# Mutating a minibinder against a bacterial sorting domain protein

The target was a bacterial secretion system C-terminal sorting domain-containing protein.

Target sequence: MSAPMSALFIRRITGTHGRSMYTLDLSVLTGVASPTRAAPVSFTLQQNYPNPFNPATAISYSVNREAFVQLMVFDVLGRKVATLVNERLPAGSYQALFNGEGLASGVYWYRLQAGDQSMQKKMVLVR

Starting binder sequence: EPEPDYDDFMSDEEYEETIEAYYAILRRYAGRLSPEERERLEAQLEALIRRFRRRLAARRAAQ

All structures and binding effects here were computed predictions, not measurements.

## Step 1: Y6L

Binder loop residue Tyr6 lay against target Leu77. The binder with Y6L was predicted to fall far short of the starting design, which remained the current lead. Leu6 only grazed target Val76 and Gly78, and binder Thr18 lost its hydrogen bond to target Trp109. Leucine probably covered this loop less well than a broad ring.

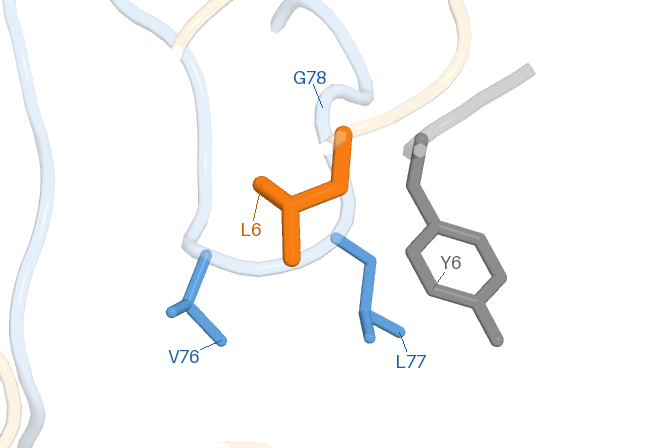
Y6L near target Val76, Leu77 and Gly78, with the old side chain gray, the new one orange and target residues blue. Here and below, any dashes link polar atoms that lie close in one sampled model; a bond that most other predictions lack is treated as absent in the text.

## Step 2: M10L

Binder loop residue Met10 rested on target Trp109. M10L tightened the predicted hold and was carried forward. Leu10 kept that contact, while binder Arg51 gained one with target Leu77. The less flexible leucine may have settled more readily against the indole ring.

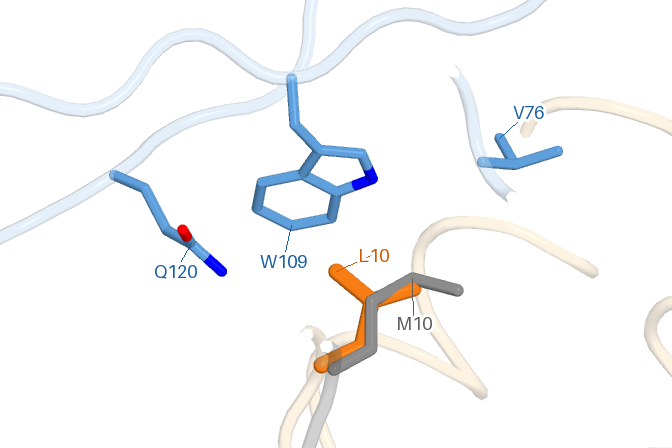
M10L beside target Val76, Trp109 and Gln120.

## Step 3: F9I

Binder Phe9 contacted target Phe74, Gly78, Trp109 and Arg111. With F9I, predicted binding weakened, and the current lead stood. Ile9 retained only the backbone hydrogen bond to target Gln120, suggesting that, in this version of the loop, the smaller side chain sat out of reach.

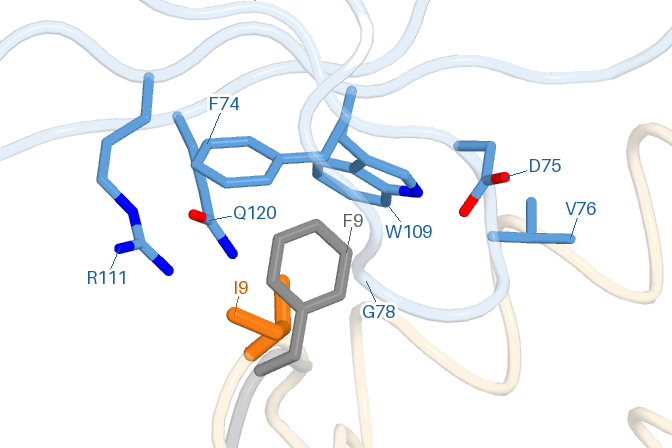
F9I facing target Phe74, Gly78, Trp109 and Arg111.

## Step 4: E37S+L41N+R51K

In the binder's second helix, Glu37 hydrogen-bonded to target Ser105, Leu41 leaned on that serine, and Arg51 met target Leu77. The variant's modelled binding was far weaker than the current lead's. Ser37 and Asn41 both hydrogen-bonded to Ser105, but Lys51 hardly reached Leu77. Lost packing may have outweighed the polar contacts.

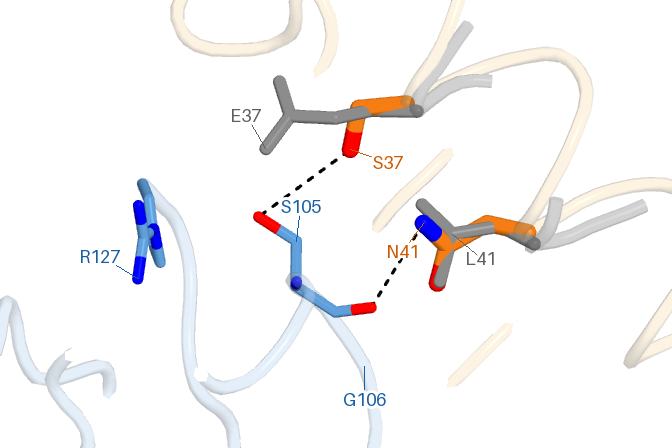
L41N and E37S near target Ser105, Gly106 and Arg127.

## Step 5: L33V

Leu33, between the binder's helices, brushed target Val126. The L33V binder was predicted to underperform the current lead. Val33 touched Val126 just as lightly, so the contacts did not explain the loss.

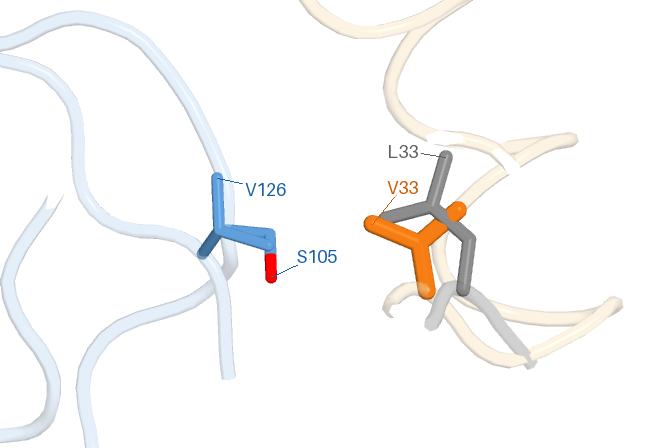
L33V near target Ser105 and Val126.

## Step 6: A21D+E37Y+L48M

Binder Ala21 sat against target Lys122, Glu37 bonded to target Ser105, and Leu48 covered target Val76. These mutations left the computed hold far looser than the current lead's. No reliable binding arrangement emerged. Burying a charge at position 21 was one possible cause, though not tested alone.

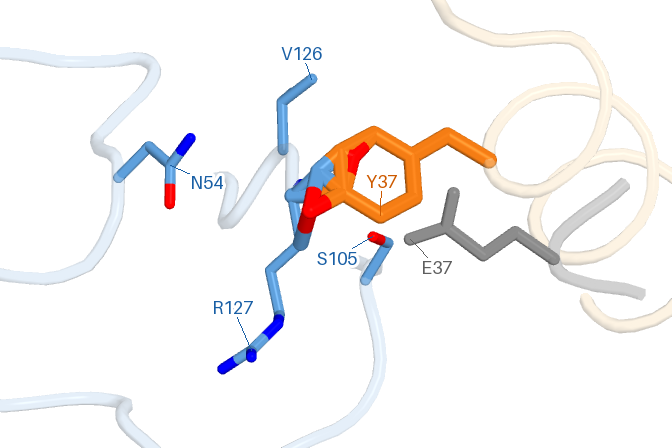
E37Y near target Asn54, Ser105, Val126 and Arg127.

## Step 7: L33F+E37L+L48N

Binder Leu33 skimmed target Val126, while Glu37 and Leu48 engaged target Ser105 and Val76, respectively. With these mutations, predicted binding weakened sharply. The binder could not be placed with confidence. Leu37 lacked a hydrogen-bonding side chain and Asn48 replaced a hydrophobic one, and either might have contributed.

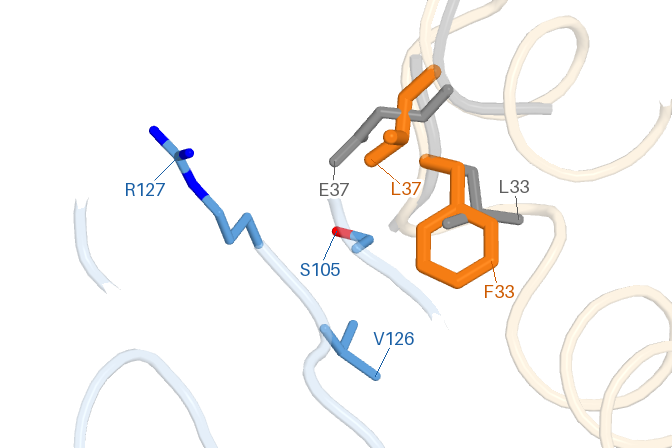
E37L and L33F near target Ser105, Val126 and Arg127.

## Step 8: D7P+F9I+T18S

Binder Asp7 had no lasting contact, Phe9 occupied the patch around target Phe74, and first-helix Thr18 touched target Val76 and Val107 while hydrogen-bonding to Trp109. This variant's predicted binding was stronger than the current lead's, and all three mutations were carried forward.

Pro7 grazed target Leu77 and Gly78, Ile9 reached target Phe74, Gly78 and Arg111, and Ser18 kept the Trp109 bond. Binder Tyr6 gained packing against target Gly78 and Arg79, and binder Arg32 bonded to the backbone of target Arg127. Binder Glu17 lost its salt bridge to target Lys122, and binder Glu37 its bond to target Ser105. Since F9I alone had hurt, its context evidently mattered. Proline may have stiffened the loop in a shape suited to isoleucine, but its effect was not separated from that of Ser18.

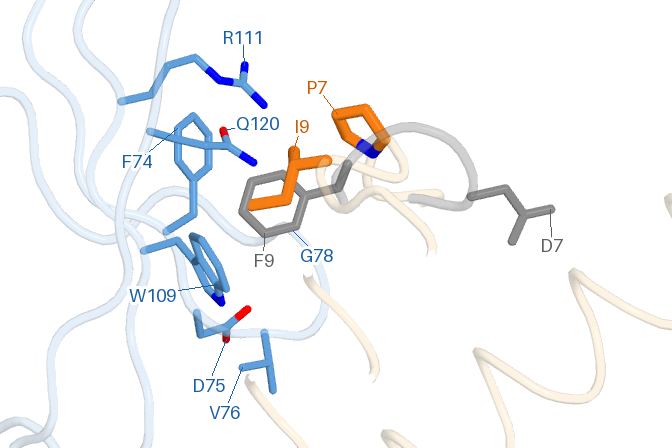
F9I and D7P near target Phe74, Gly78, Trp109 and Arg111.

## Step 9: I9W

Binder Ile9 nestled against target Phe74, Gly78 and Arg111. The I9W binder was predicted to trail the current lead by a wide margin. Trp9 touched target Phe74, Trp109, Arg111 and Gln120, but lost Gly78 and the backbone hydrogen bond to Gln120. Its bulk probably displaced the loop.

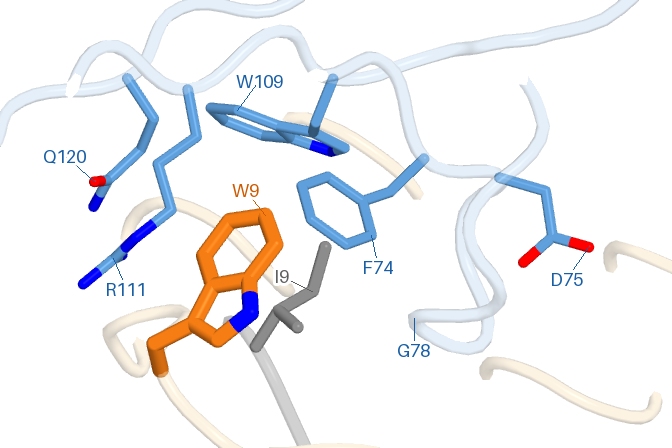
I9W facing target Phe74, Trp109, Arg111 and Gln120.

## Step 10: Y6N+Y22N+I25H

Binder Tyr6 lay on target Gly78 and Arg79. In the first helix, Tyr22 covered target Val76, Gly106 and Val107 and bonded to the Val107 backbone, while Ile25 met target Gly106 and Val124. The mutations left the modelled hold far looser, with no dependable placement. More polar side chains likely suited this hydrophobic surface poorly.

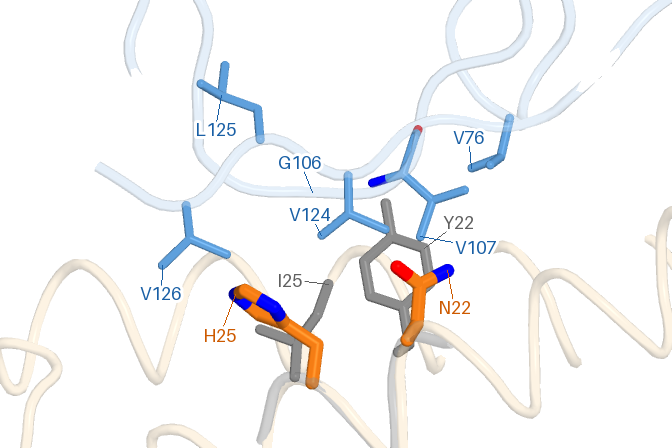
Y22N and I25H, overlaid on the earlier design's pose, near target Val76, Gly106, Val107 and Val124.

## Step 11: E14Q+Q44S+A47R

Binder Glu14 lay against target Trp109 and hydrogen-bonded to Gln120. Binder Gln44 grazed target Ser105 and Gly106, and Ala47 grazed target Leu77. With these mutations, predicted binding held steady, and none was kept. Gln14 preserved its contacts, Ser44 had no stable partner, and Arg47 settled on Leu77. That gain may have been offset as binder Ile9 and Tyr29 left target Arg111 and Pro52, respectively.

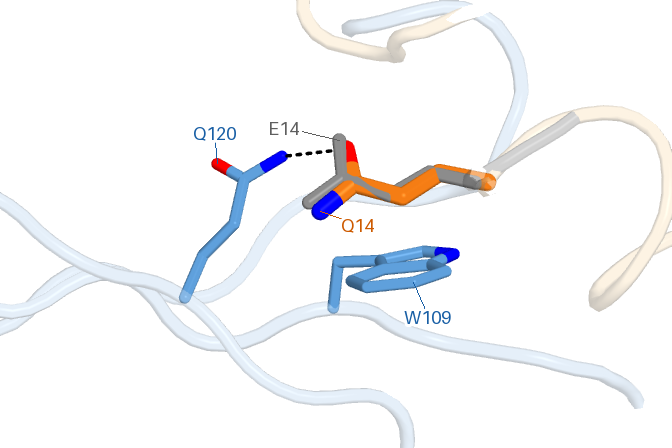
E14Q beside target Trp109 and Gln120.

## Step 12: I25K+R40N+A47V

Binder Ile25 covered target Gly106 and Val124, while Arg40 and Ala47 lightly touched target Ala104 and Leu77, respectively. The variant's computed binding was far weaker than the current lead's. Its position on the target was uncertain. Placing lysine's charge on a nonpolar patch was a plausible but unisolated cause.

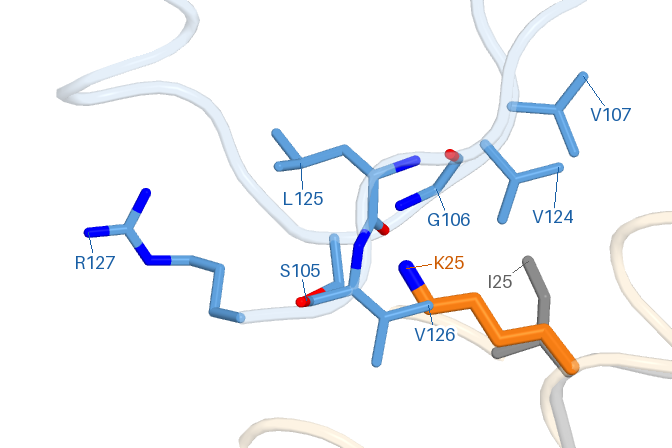
I25K, overlaid on the earlier design's pose, near target Gly106 and Val124.

## Step 13: Y6W

Binder Tyr6 rested on target Gly78 and Arg79. The Y6W binder was predicted to match the current lead, so tyrosine stayed. Trp6 kept both contacts and added target Leu77, suggesting that either aromatic ring covered this loop adequately.

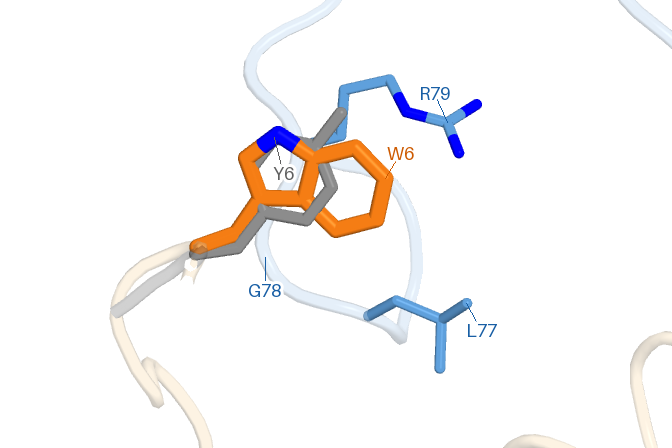
Y6W beside target Leu77, Gly78 and Arg79.

## Step 14: E14Q+E42R+R55F

Binder Glu14 engaged target Trp109 and Gln120, whereas binder Glu42 and Arg55 had no persistent partners. The mutations left the predicted hold as it was and were not adopted. Gln14 again preserved the contacts, and Arg42 and Phe55 stayed unengaged. The charge at position 14 appeared dispensable.

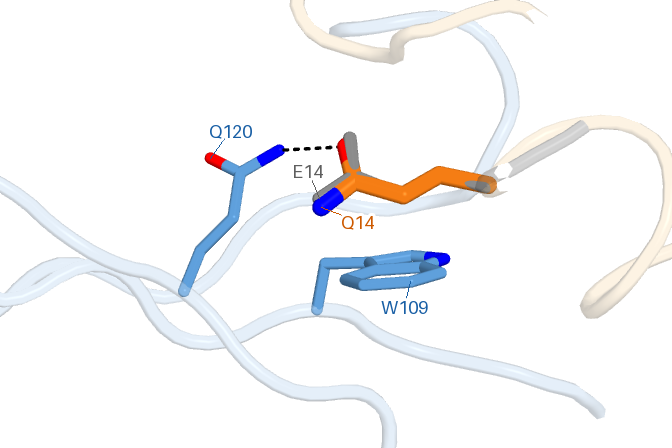
E14Q near target Trp109 and Gln120.

## Step 15: Y6K+L10F+I25L

Binder Tyr6 contacted target Gly78 and Arg79, Leu10 met target Trp109, and Ile25 met target Gly106 and Val124. With these mutations, modelled binding weakened. Lys6 scarcely touched its neighbours, Phe10 added target Val76 and Gly78, and Leu25 kept its partners. Despite some gains along the first helix, binder Ile9 lost target Arg111 and its bond to Gln120, and binder Arg32 lost its bond to target Arg127. A rearranged binder loop may have been responsible.

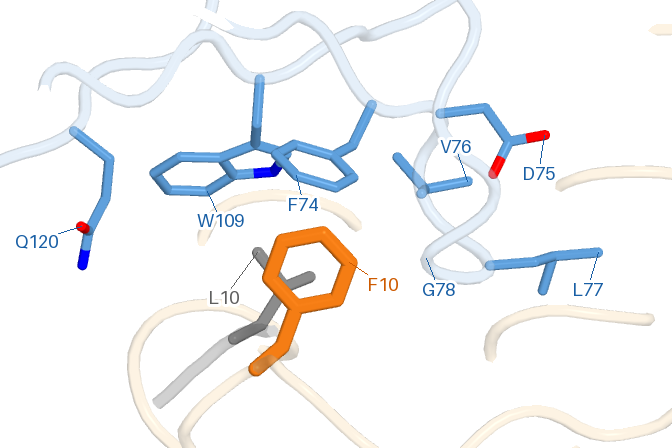
L10F near target Val76, Gly78, Trp109 and Gln120.

## Step 16: L10T+E14F+L41H

Binder Leu10 and Glu14 both touched target Trp109, Glu14 bonded to target Gln120, and Leu41 met target Ser105. This variant's predicted binding was much weaker than the current lead's. No trustworthy complex resulted. Less hydrophobic cover from Thr10 and the inability of Phe14's ring to keep the hydrogen bond were possible contributors.

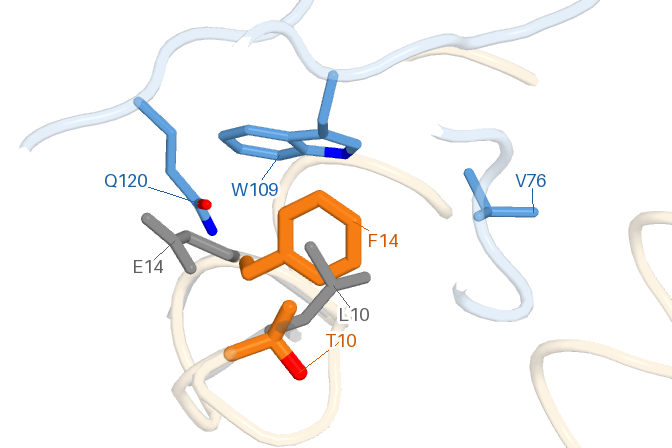
E14F and L10T, overlaid on the earlier design's pose, near target Val76, Trp109 and Gln120.

## Step 17: E3D

Glu3, near the binder's N-terminus, had no consistent target contact. The E3D binder was predicted to equal the current lead and was not retained. Asp3 was likewise unengaged, so shortening the side chain probably mattered little.

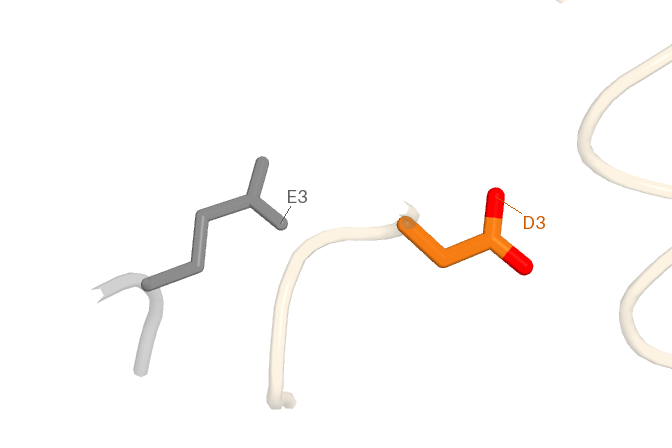
E3D, with the old binder overlaid on the new pose and no target residue close enough to draw.

## Step 18: A21L

Binder Ala21, in the first helix, sat against target Lys122. A21L left the expected hold looser than the current lead's. Leu21 added target Val107 and Val124, and binder Glu17 and Glu37 regained their polar contacts, but binder Ile25 lost target Gly106. The larger side chain may have wedged the helix away.

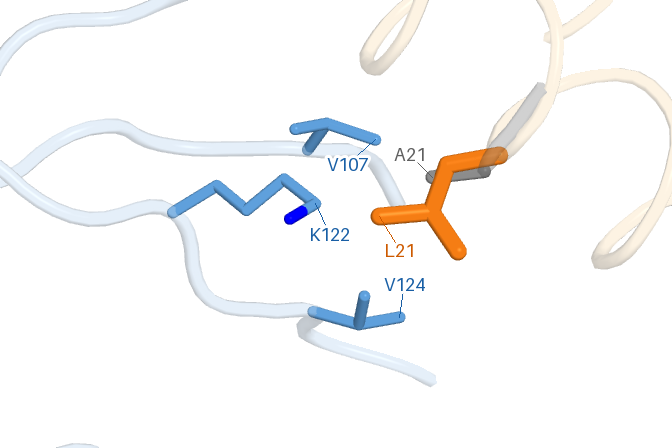
A21L beside target Val107, Lys122 and Val124.

## The final design and what the target wants

The best design came from step 8 and carried D7P+F9I+M10L+T18S. It was predicted to bind far better than the start, with a confidently modelled interface.

Final binder sequence: EPEPDYPDILSDEEYEESIEAYYAILRRYAGRLSPEERERLEAQLEALIRRFRRRLAARRAAQ

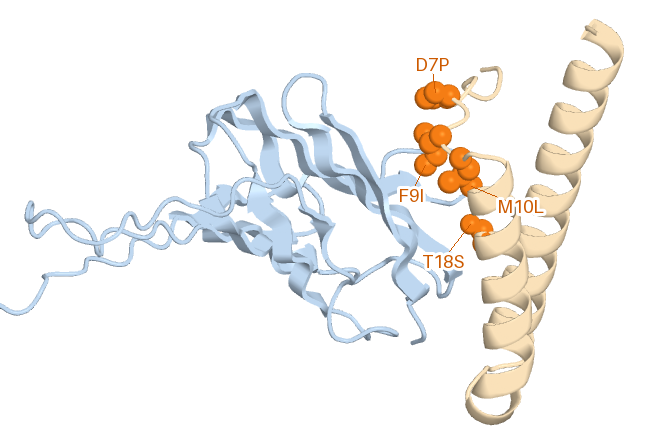
The final complex, with the target pale blue, the binder pale orange and side chains that differ from the start as orange spheres.

In the binder's loop, the predictions favored an aromatic residue at position 6 over target Gly78 and Arg79, and Leu10 on target Trp109. Ile9, against target Phe74 and Arg111, was favored when Pro7 and Ser18 came with it. In the first helix, they favored glutamate or glutamine at 14 for target Gln120, a hydroxyl at 18 for target Trp109, and a small residue at 21.

Binder Tyr22, Ile25 and Leu48 covered the nonpolar surface of target Val76, Gly106, Val107 and Val124, although they were changed only in combinations. Binder Tyr29 and Arg32 held target Val126, Leu41 met target Ser105, and Arg51 met target Leu77. The predictions favored keeping that central surface under hydrophobic or aromatic side chains and avoiding tryptophan at 9 or leucine at 21, where added bulk brought new contacts but weaker modelled binding.